Point mutations in a minibinder against a Bacteroidota polysaccharide biosynthesis protein

The target is a polysaccharide biosynthesis protein from Bacteroidota, or possibly one domain of it.

Target sequence: MKIGIVFSGGGHYLEAMNACRTLVGQGQHSFFYVTYRQKHPPGGGARVHYVAHPKHGWAARRLWLLLINFVQSLAVYAKEKPDLIISTGADVTLSIMLITKLFGKKVVFIESGANVTQPSLTGRLIYRFADLFIIQWQELKTHYPRAIYGGPLL

Starting minibinder: SEEEMERKMKEFDELIKEGRAMIKYLREKRRRDGEGDGNGDPAINYVQLQLENLAEDMKEYEDNISDEDLDIYVEDGKALLKKLKELQ

The two are predicted to dock like this:
Amino acid sequence: MKIGIVFSGGGHYLEAMNACRTLVGQGQHSFFYVTYRQKHPPGGGARVHYVAHPKHGWAARRLWLLLINFVQSLAVYAKEKPDLIISTGADVTLSIMLITKLFGKKVVFIESGANVTQPSLTGRLIYRFADLFIIQWQELKTHYPRAIYGGPLL
Amino acid sequence: SEEEMERKMKEFDELIKEGRAMIKYLREKRRRDGEGDGNGDPAINYVQLQLENLAEDMKEYEDNISDEDLDIYVEDGKALLKKLKELQ
């Protein structure tokens, strides 16, 4: 399969790497990454695609960045044609997940461990559409009854 | 109101500071108890990752954060601090 691993910066990246370590190490699939441009790019040998980060400035600029992100995510989808997207959040990853579902492909979403009792915005939006929805704290089960408890991602 | 949001943002900043201090304390305690250099406890390391994730997320949203979203950050800051206190 071709699998996209998509994430925001900082700890979301580490959560994605920890969650996917065994899957990548098995060598049975091809992978690519989608994130925003950062000072320290993701390591490893997989292709990296960069999309606009919708976090900056006033509301109209943010909306414009979300539209740019969507167009860029559509281009990434058309180029890679993935079978599966695995996301650790946040809103930078929303467009590629929605596009993947629109084309009838699979989405795995992993709610960040920073969300202990409260759902993330991205999680609330994708929960109905994700094929697998993973939480890191049992407390979130009340908000996400169909989610799978995956435990701490170290 | 702007005043209420400023109080909540200050509360969140204090929760993050307290969490960082608790992590330092817990690591020193592990070191004193003979558990290596204190940096090897996976439970402490996991909560630290999530505390810094929460702080980074708040910083990225602070210019456009709603009052309801700010409550979410304060609640999860409190929850993470509670998890750290359970590791004593």

Every structure and binding change described here is a computational prediction, unconfirmed by measurement.

The bottom line on the first mutant, K83V, is poorer predicted binding than the starting design, our baseline. On the binder's third helix, K83 lies against target W137 and forms a salt bridge with target E139. Valine has neither the reach nor the charge, which may explain the loss, though the mutant cannot be placed reliably enough to read its contacts.

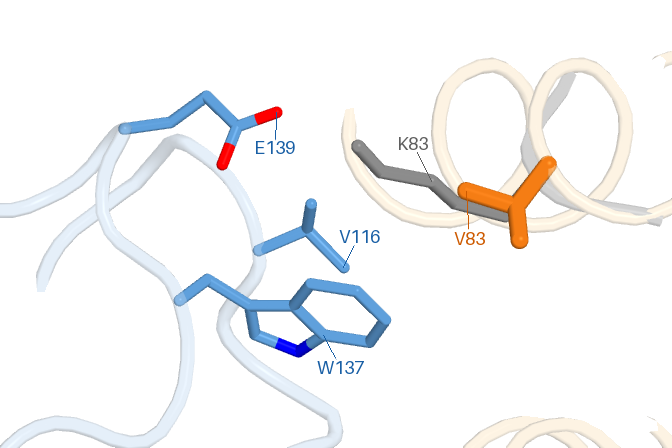
K83V laid onto the baseline pose, with the old side chain in gray, the new one in orange, and target V116, W137 and E139 in blue. Only one of the repeated predictions is pictured each time, with dashes for its possible hydrogen bonds; the text goes by what most predictions agree on, which may be fewer bonds.

The I72Q mutant is predicted to bind more loosely than the baseline. Binder I72, also on helix 3, rests against target Q118. The mutant's binding mode is uncertain, so I can only suggest that a flexible, polar glutamine supports this target loop less well than a branched hydrocarbon. We keep the isoleucine.

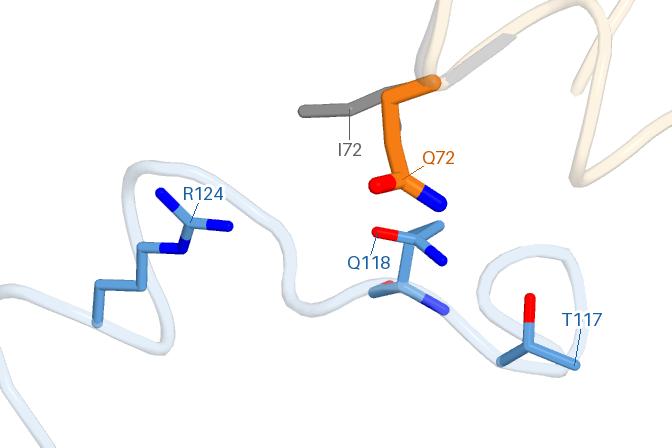
I72Q laid onto the baseline pose, with target T117, Q118 and R124.

The thing to know about K83E is that it greatly weakens the modelled interaction. The lysine that pairs with target E139 becomes an acid, and no dependable pose emerges. On this baseline, trading attraction for repulsion plausibly costs more than simply removing the charge, as valine does.

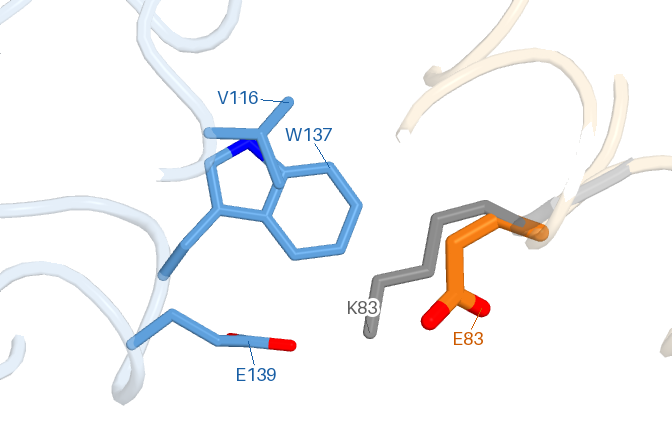
K83E laid onto the baseline pose, with target V116, W137 and E139.

With Q50H in place, the binder is expected to hold the target more loosely. From binder helix 2, Q50 sits against target G113 and hydrogen bonds to target E15 and the backbone of G113 and A114. A rigid histidine ring probably cannot satisfy the same partners as the glutamine amide, although there is no trustworthy mutant complex to check. The baseline remains the starting design.

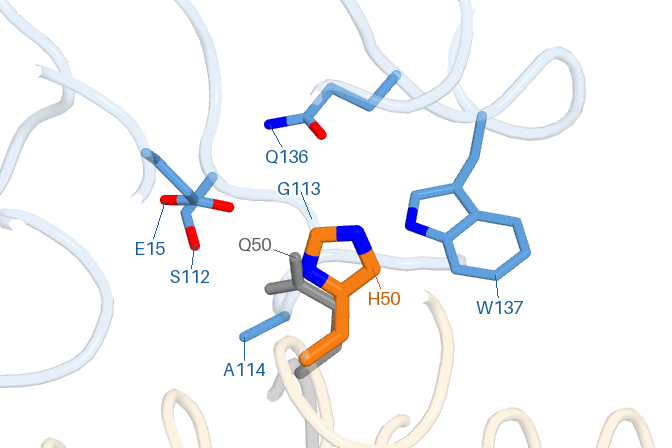
Q50H with target E15, S112, G113, A114, Q136 and W137.

D69Q greatly improves predicted binding. Neither the aspartate nor the glutamine at this helix 3 position makes a steady target contact. Elsewhere, binder E60 settles against target H53, binder N64 against target G57, and binder D76 gains a hydrogen bond to the backbone of target V116, while binder Y46 loses touch with target L153. These shifts do not clearly explain so large a gain; removing a charge from an acidic stretch of the binder may stabilize the helix. D69Q becomes the baseline.

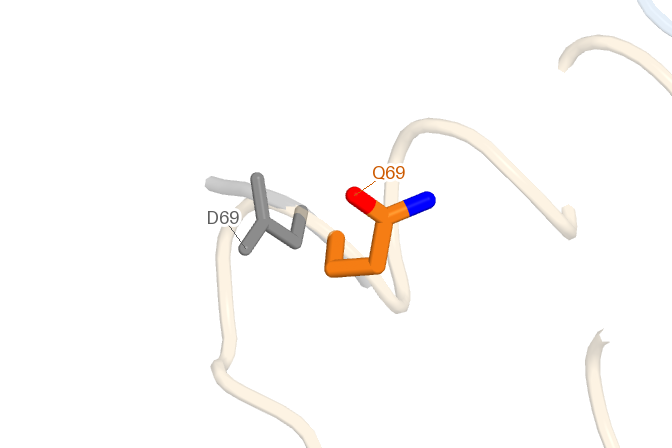
D69Q, with no target residue close enough to be drawn.

For L54F, the calculation comes down to poorer binding than the new baseline. Both leucine and phenylalanine at this helix 2 position touch target A114. Binder D76 picks up packing with target T117, while binder E60 loses its packing with target H53. My reading is that the larger ring nudges the interface without finding a new partner, and the leucine stays.

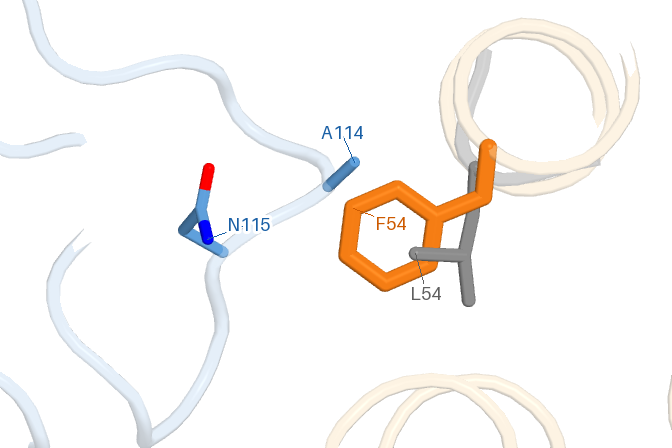
L54F with target A114 and N115.

The D76N mutant is predicted to bind more tightly than the baseline. From helix 3, both side chains hydrogen bond to the backbone of target V116, T117 and Q118 and lie against target N115 and Q118. Asparagine actually gives up the packing with V116 and the hydrogen bond to the T117 side chain, so extra contacts at this position are not the explanation. A neutral amide may cost less to strip of water than a carboxylate, and it can donate hydrogen bonds as well as accept them. The baseline is now D69Q+D76N.

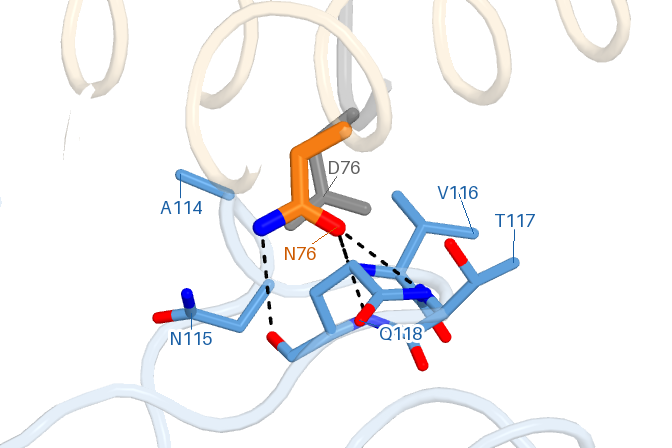
D76N with the target loop from A114 to Q118.

What matters about N76I is that it sharply weakens the computed interaction. An isoleucine side chain cannot replace the asparagine's hydrogen bonds to the target backbone from V116 to Q118, and the mutant finds no convincing pose. Since aspartate and asparagine both make those bonds, this loop seems to need a small polar partner. N76 stays.

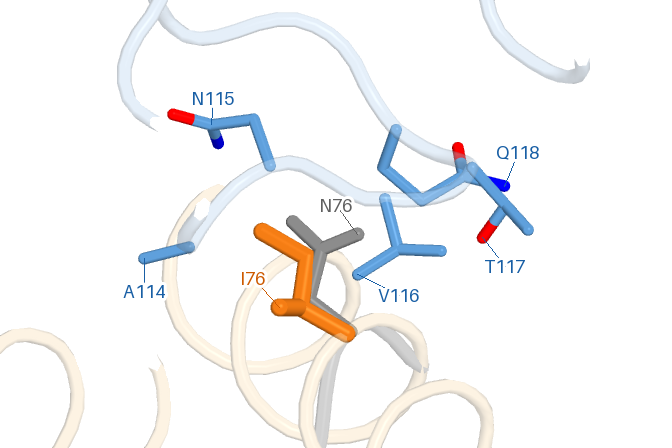
N76I laid onto the baseline pose, with target A114 through Q118.

Given N64H, the binder is predicted to hold the target about as before. In this binder loop, histidine keeps the asparagine's hydrogen bond to the backbone of target G57 and adds packing with target G57 and W58. Packing is lost between binder E60 and target H53, and between binder Y61 and target D91. The changes may offset each other, and the baseline stands.

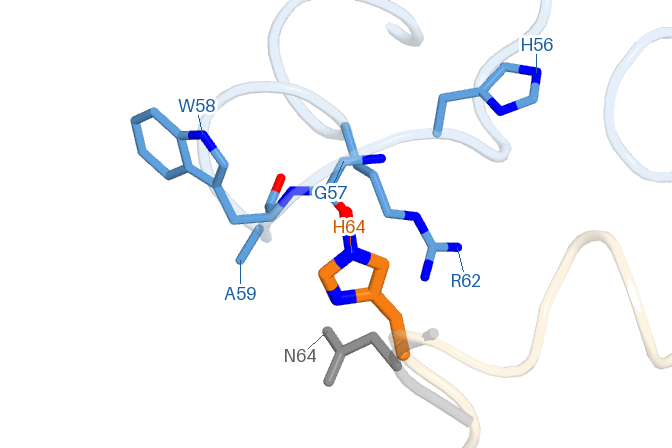
N64H with target H56, G57, W58, A59 and R62.

K83E, now made on D69Q+D76N, has essentially no effect on predicted binding. Glutamate still lies against target W137, but the salt bridge gives way to a like charge near target E139. Binder E60 gains a hydrogen bond to target Y36, and binder E68 and Q69 reach target L121. Meanwhile binder L49 leaves target L14, and binder Q50 loses its bond to the backbone of target G113. The same mutation is very costly in the starting design, so perhaps the improved interface can adjust and depends less on the salt bridge. We retain K83.

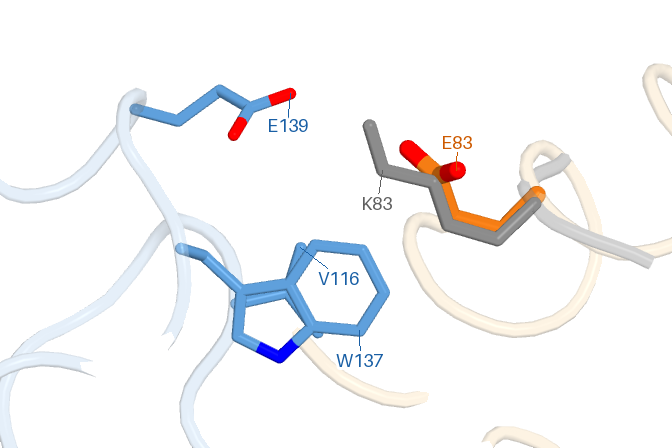
K83E with target V116, W137 and E139.

The verdict on P42F is that predicted binding is about unchanged. The proline on binder helix 2 only grazes target L154, whereas phenylalanine lies against both P152 and L154. Binder E60 also gains a hydrogen bond to target Y36, and binder Y61 meets target K55. The added contact brings no evident benefit, so the mutation is not carried forward.

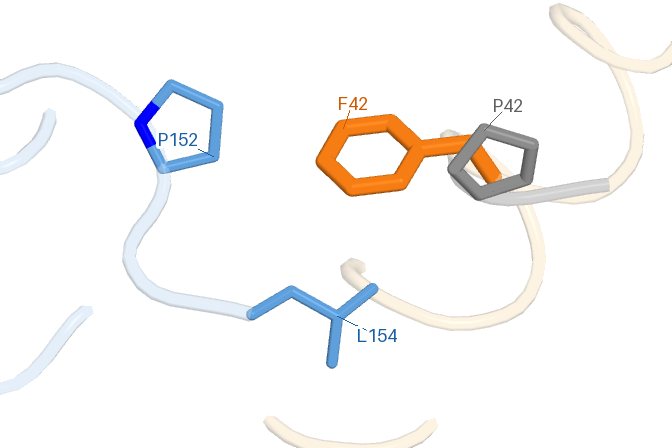
P42F with target P152 and L154.

The A79L mutant is computed to bind far more loosely than the baseline. The alanine's methyl group, on helix 3, fits against target V116, in the same loop that binder N76 holds. With leucine the complex is no longer well defined. I suspect the larger side chain has no room and pushes the helix away from the loop, and we keep alanine.

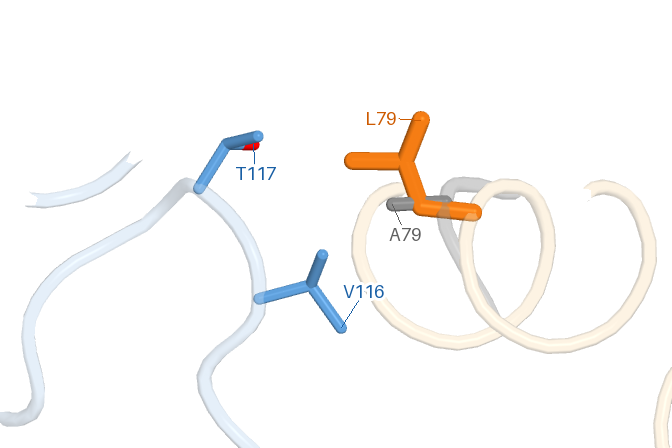
A79L laid onto the baseline pose, with target V116 and T117.

The point about E56Q is that it leaves the modelled interaction much as it is. In the baseline, E56 on binder helix 2 hydrogen bonds to the backbone of target G11, while glutamine makes no lasting contact. That bond apparently contributes little overall, and the baseline is unchanged.

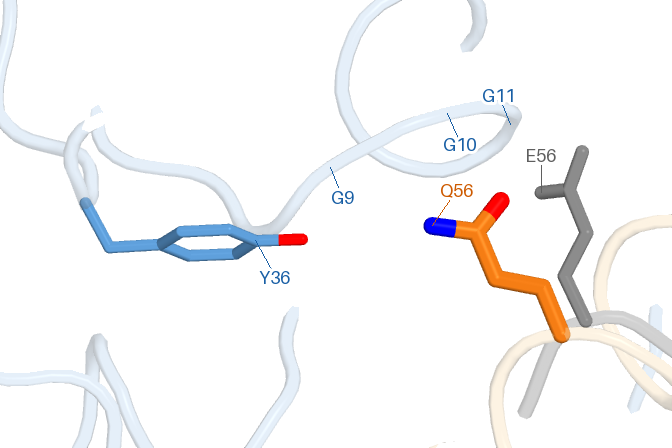
E56Q with target G9, G10, G11 and Y36.

With E56D instead, the binder is expected to bind about as well as the baseline. The shorter acid keeps the charge but also loses the bond to target G11, while binder Y61 gains contact with target K55. Together, the two mutants suggest that neither the bond nor the charge is essential. E56 remains.

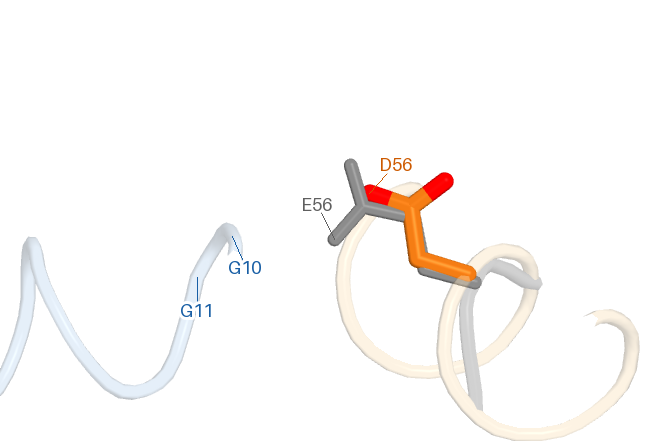
E56D with target G10 and G11.

N64D makes no appreciable difference to predicted binding. Aspartate touches target G57 without the asparagine's hydrogen bond to its backbone, and binder E60 loses its packing with target H53. With histidine also tolerated, this binder loop position looks permissive. We stay with N64.

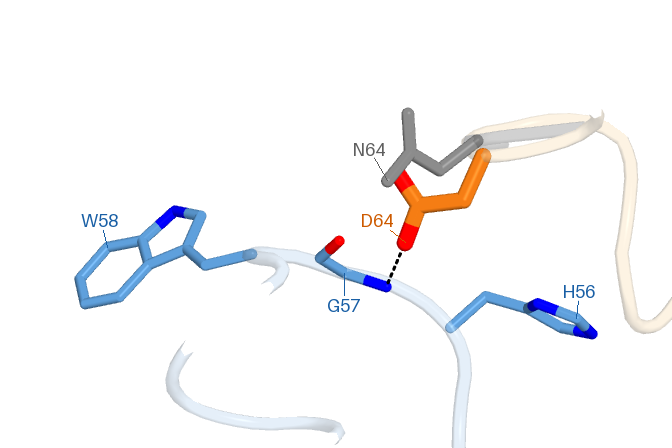
N64D with target H56, G57 and W58.

The upshot of E60Y is roughly equal predicted binding. The glutamate on helix 2 both touches and hydrogen bonds to target H53. Tyrosine drops that bond, lies against target H53 and K55, and makes a backbone hydrogen bond with target H56; binder I72 also reaches target L121. This looks like an even trade, and the baseline holds.

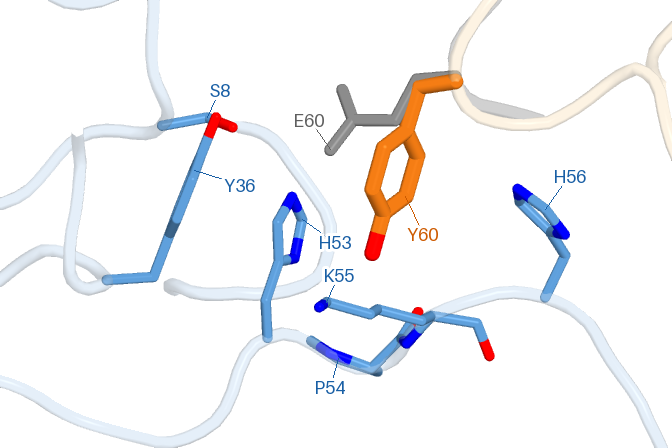
E60Y with target S8, Y36 and H53 through H56.

The Y61T mutant is predicted to be on par with the baseline. The tyrosine on helix 2 rests against target H56 and D91 and hydrogen bonds to D91, whereas threonine has no steady partner. Binder E60 exchanges its packing with target H53 for a hydrogen bond to target Y36. That may compensate, or the tyrosine may matter less than its contacts suggest. The mutation is not kept.

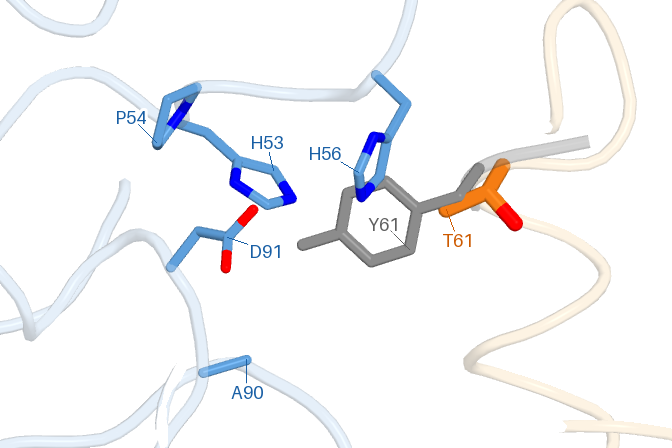
Y61T with target H53, P54, H56, A90 and D91.

The best design overall is D69Q+D76N, which has a confidently modelled interface and is predicted to bind far better than the start.

Final sequence: SEEEMERKMKEFDELIKEGRAMIKYLREKRRRDGEGDGNGDPAINYVQLQLENLAEDMKEYEDNISDEQLDIYVENGKALLKKLKELQ

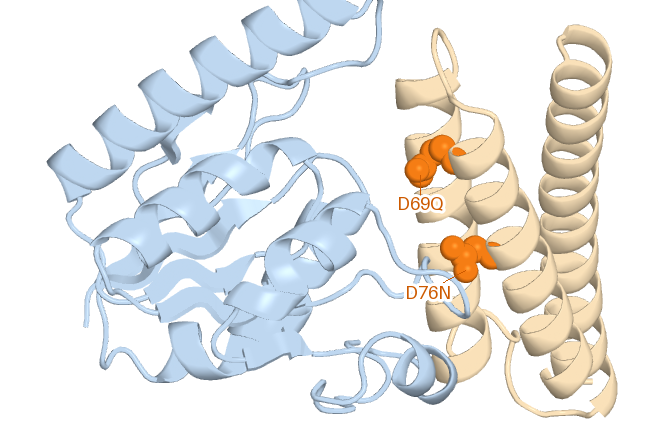
The final complex, with the target in pale blue, the binder in pale orange, and the side chains changed by D69Q+D76N as orange spheres.

The predictions favor a binder that fits closely along the target loop from G113 to Q118. On binder helix 3, that means asparagine at 76 to hydrogen bond with the loop's backbone, a small alanine at 79 against target V116, and a hydrophobic isoleucine at 72 against target Q118. On helix 2, they favor glutamine at 50, bridging target E15 and the loop, and leucine over phenylalanine at 54. Neutral glutamine is strongly preferred to aspartate at binder position 69, despite making no steady contact in the best design. Lysine at 83 is the safest partner for target W137 and E139, although the improved binder tolerates glutamate. Binder Y46, L49, N53, D57, E75 and L80 also meet the target, but their importance is untested.

The changes to avoid, by these predictions, are extra bulk at binder positions 54 and 79, histidine at 50, and swaps between polar and hydrophobic character at 72 and 76. Binder positions 42, 56, 60, 61 and 64 accept the substitutions tried, and adding contacts there does not by itself improve predicted binding.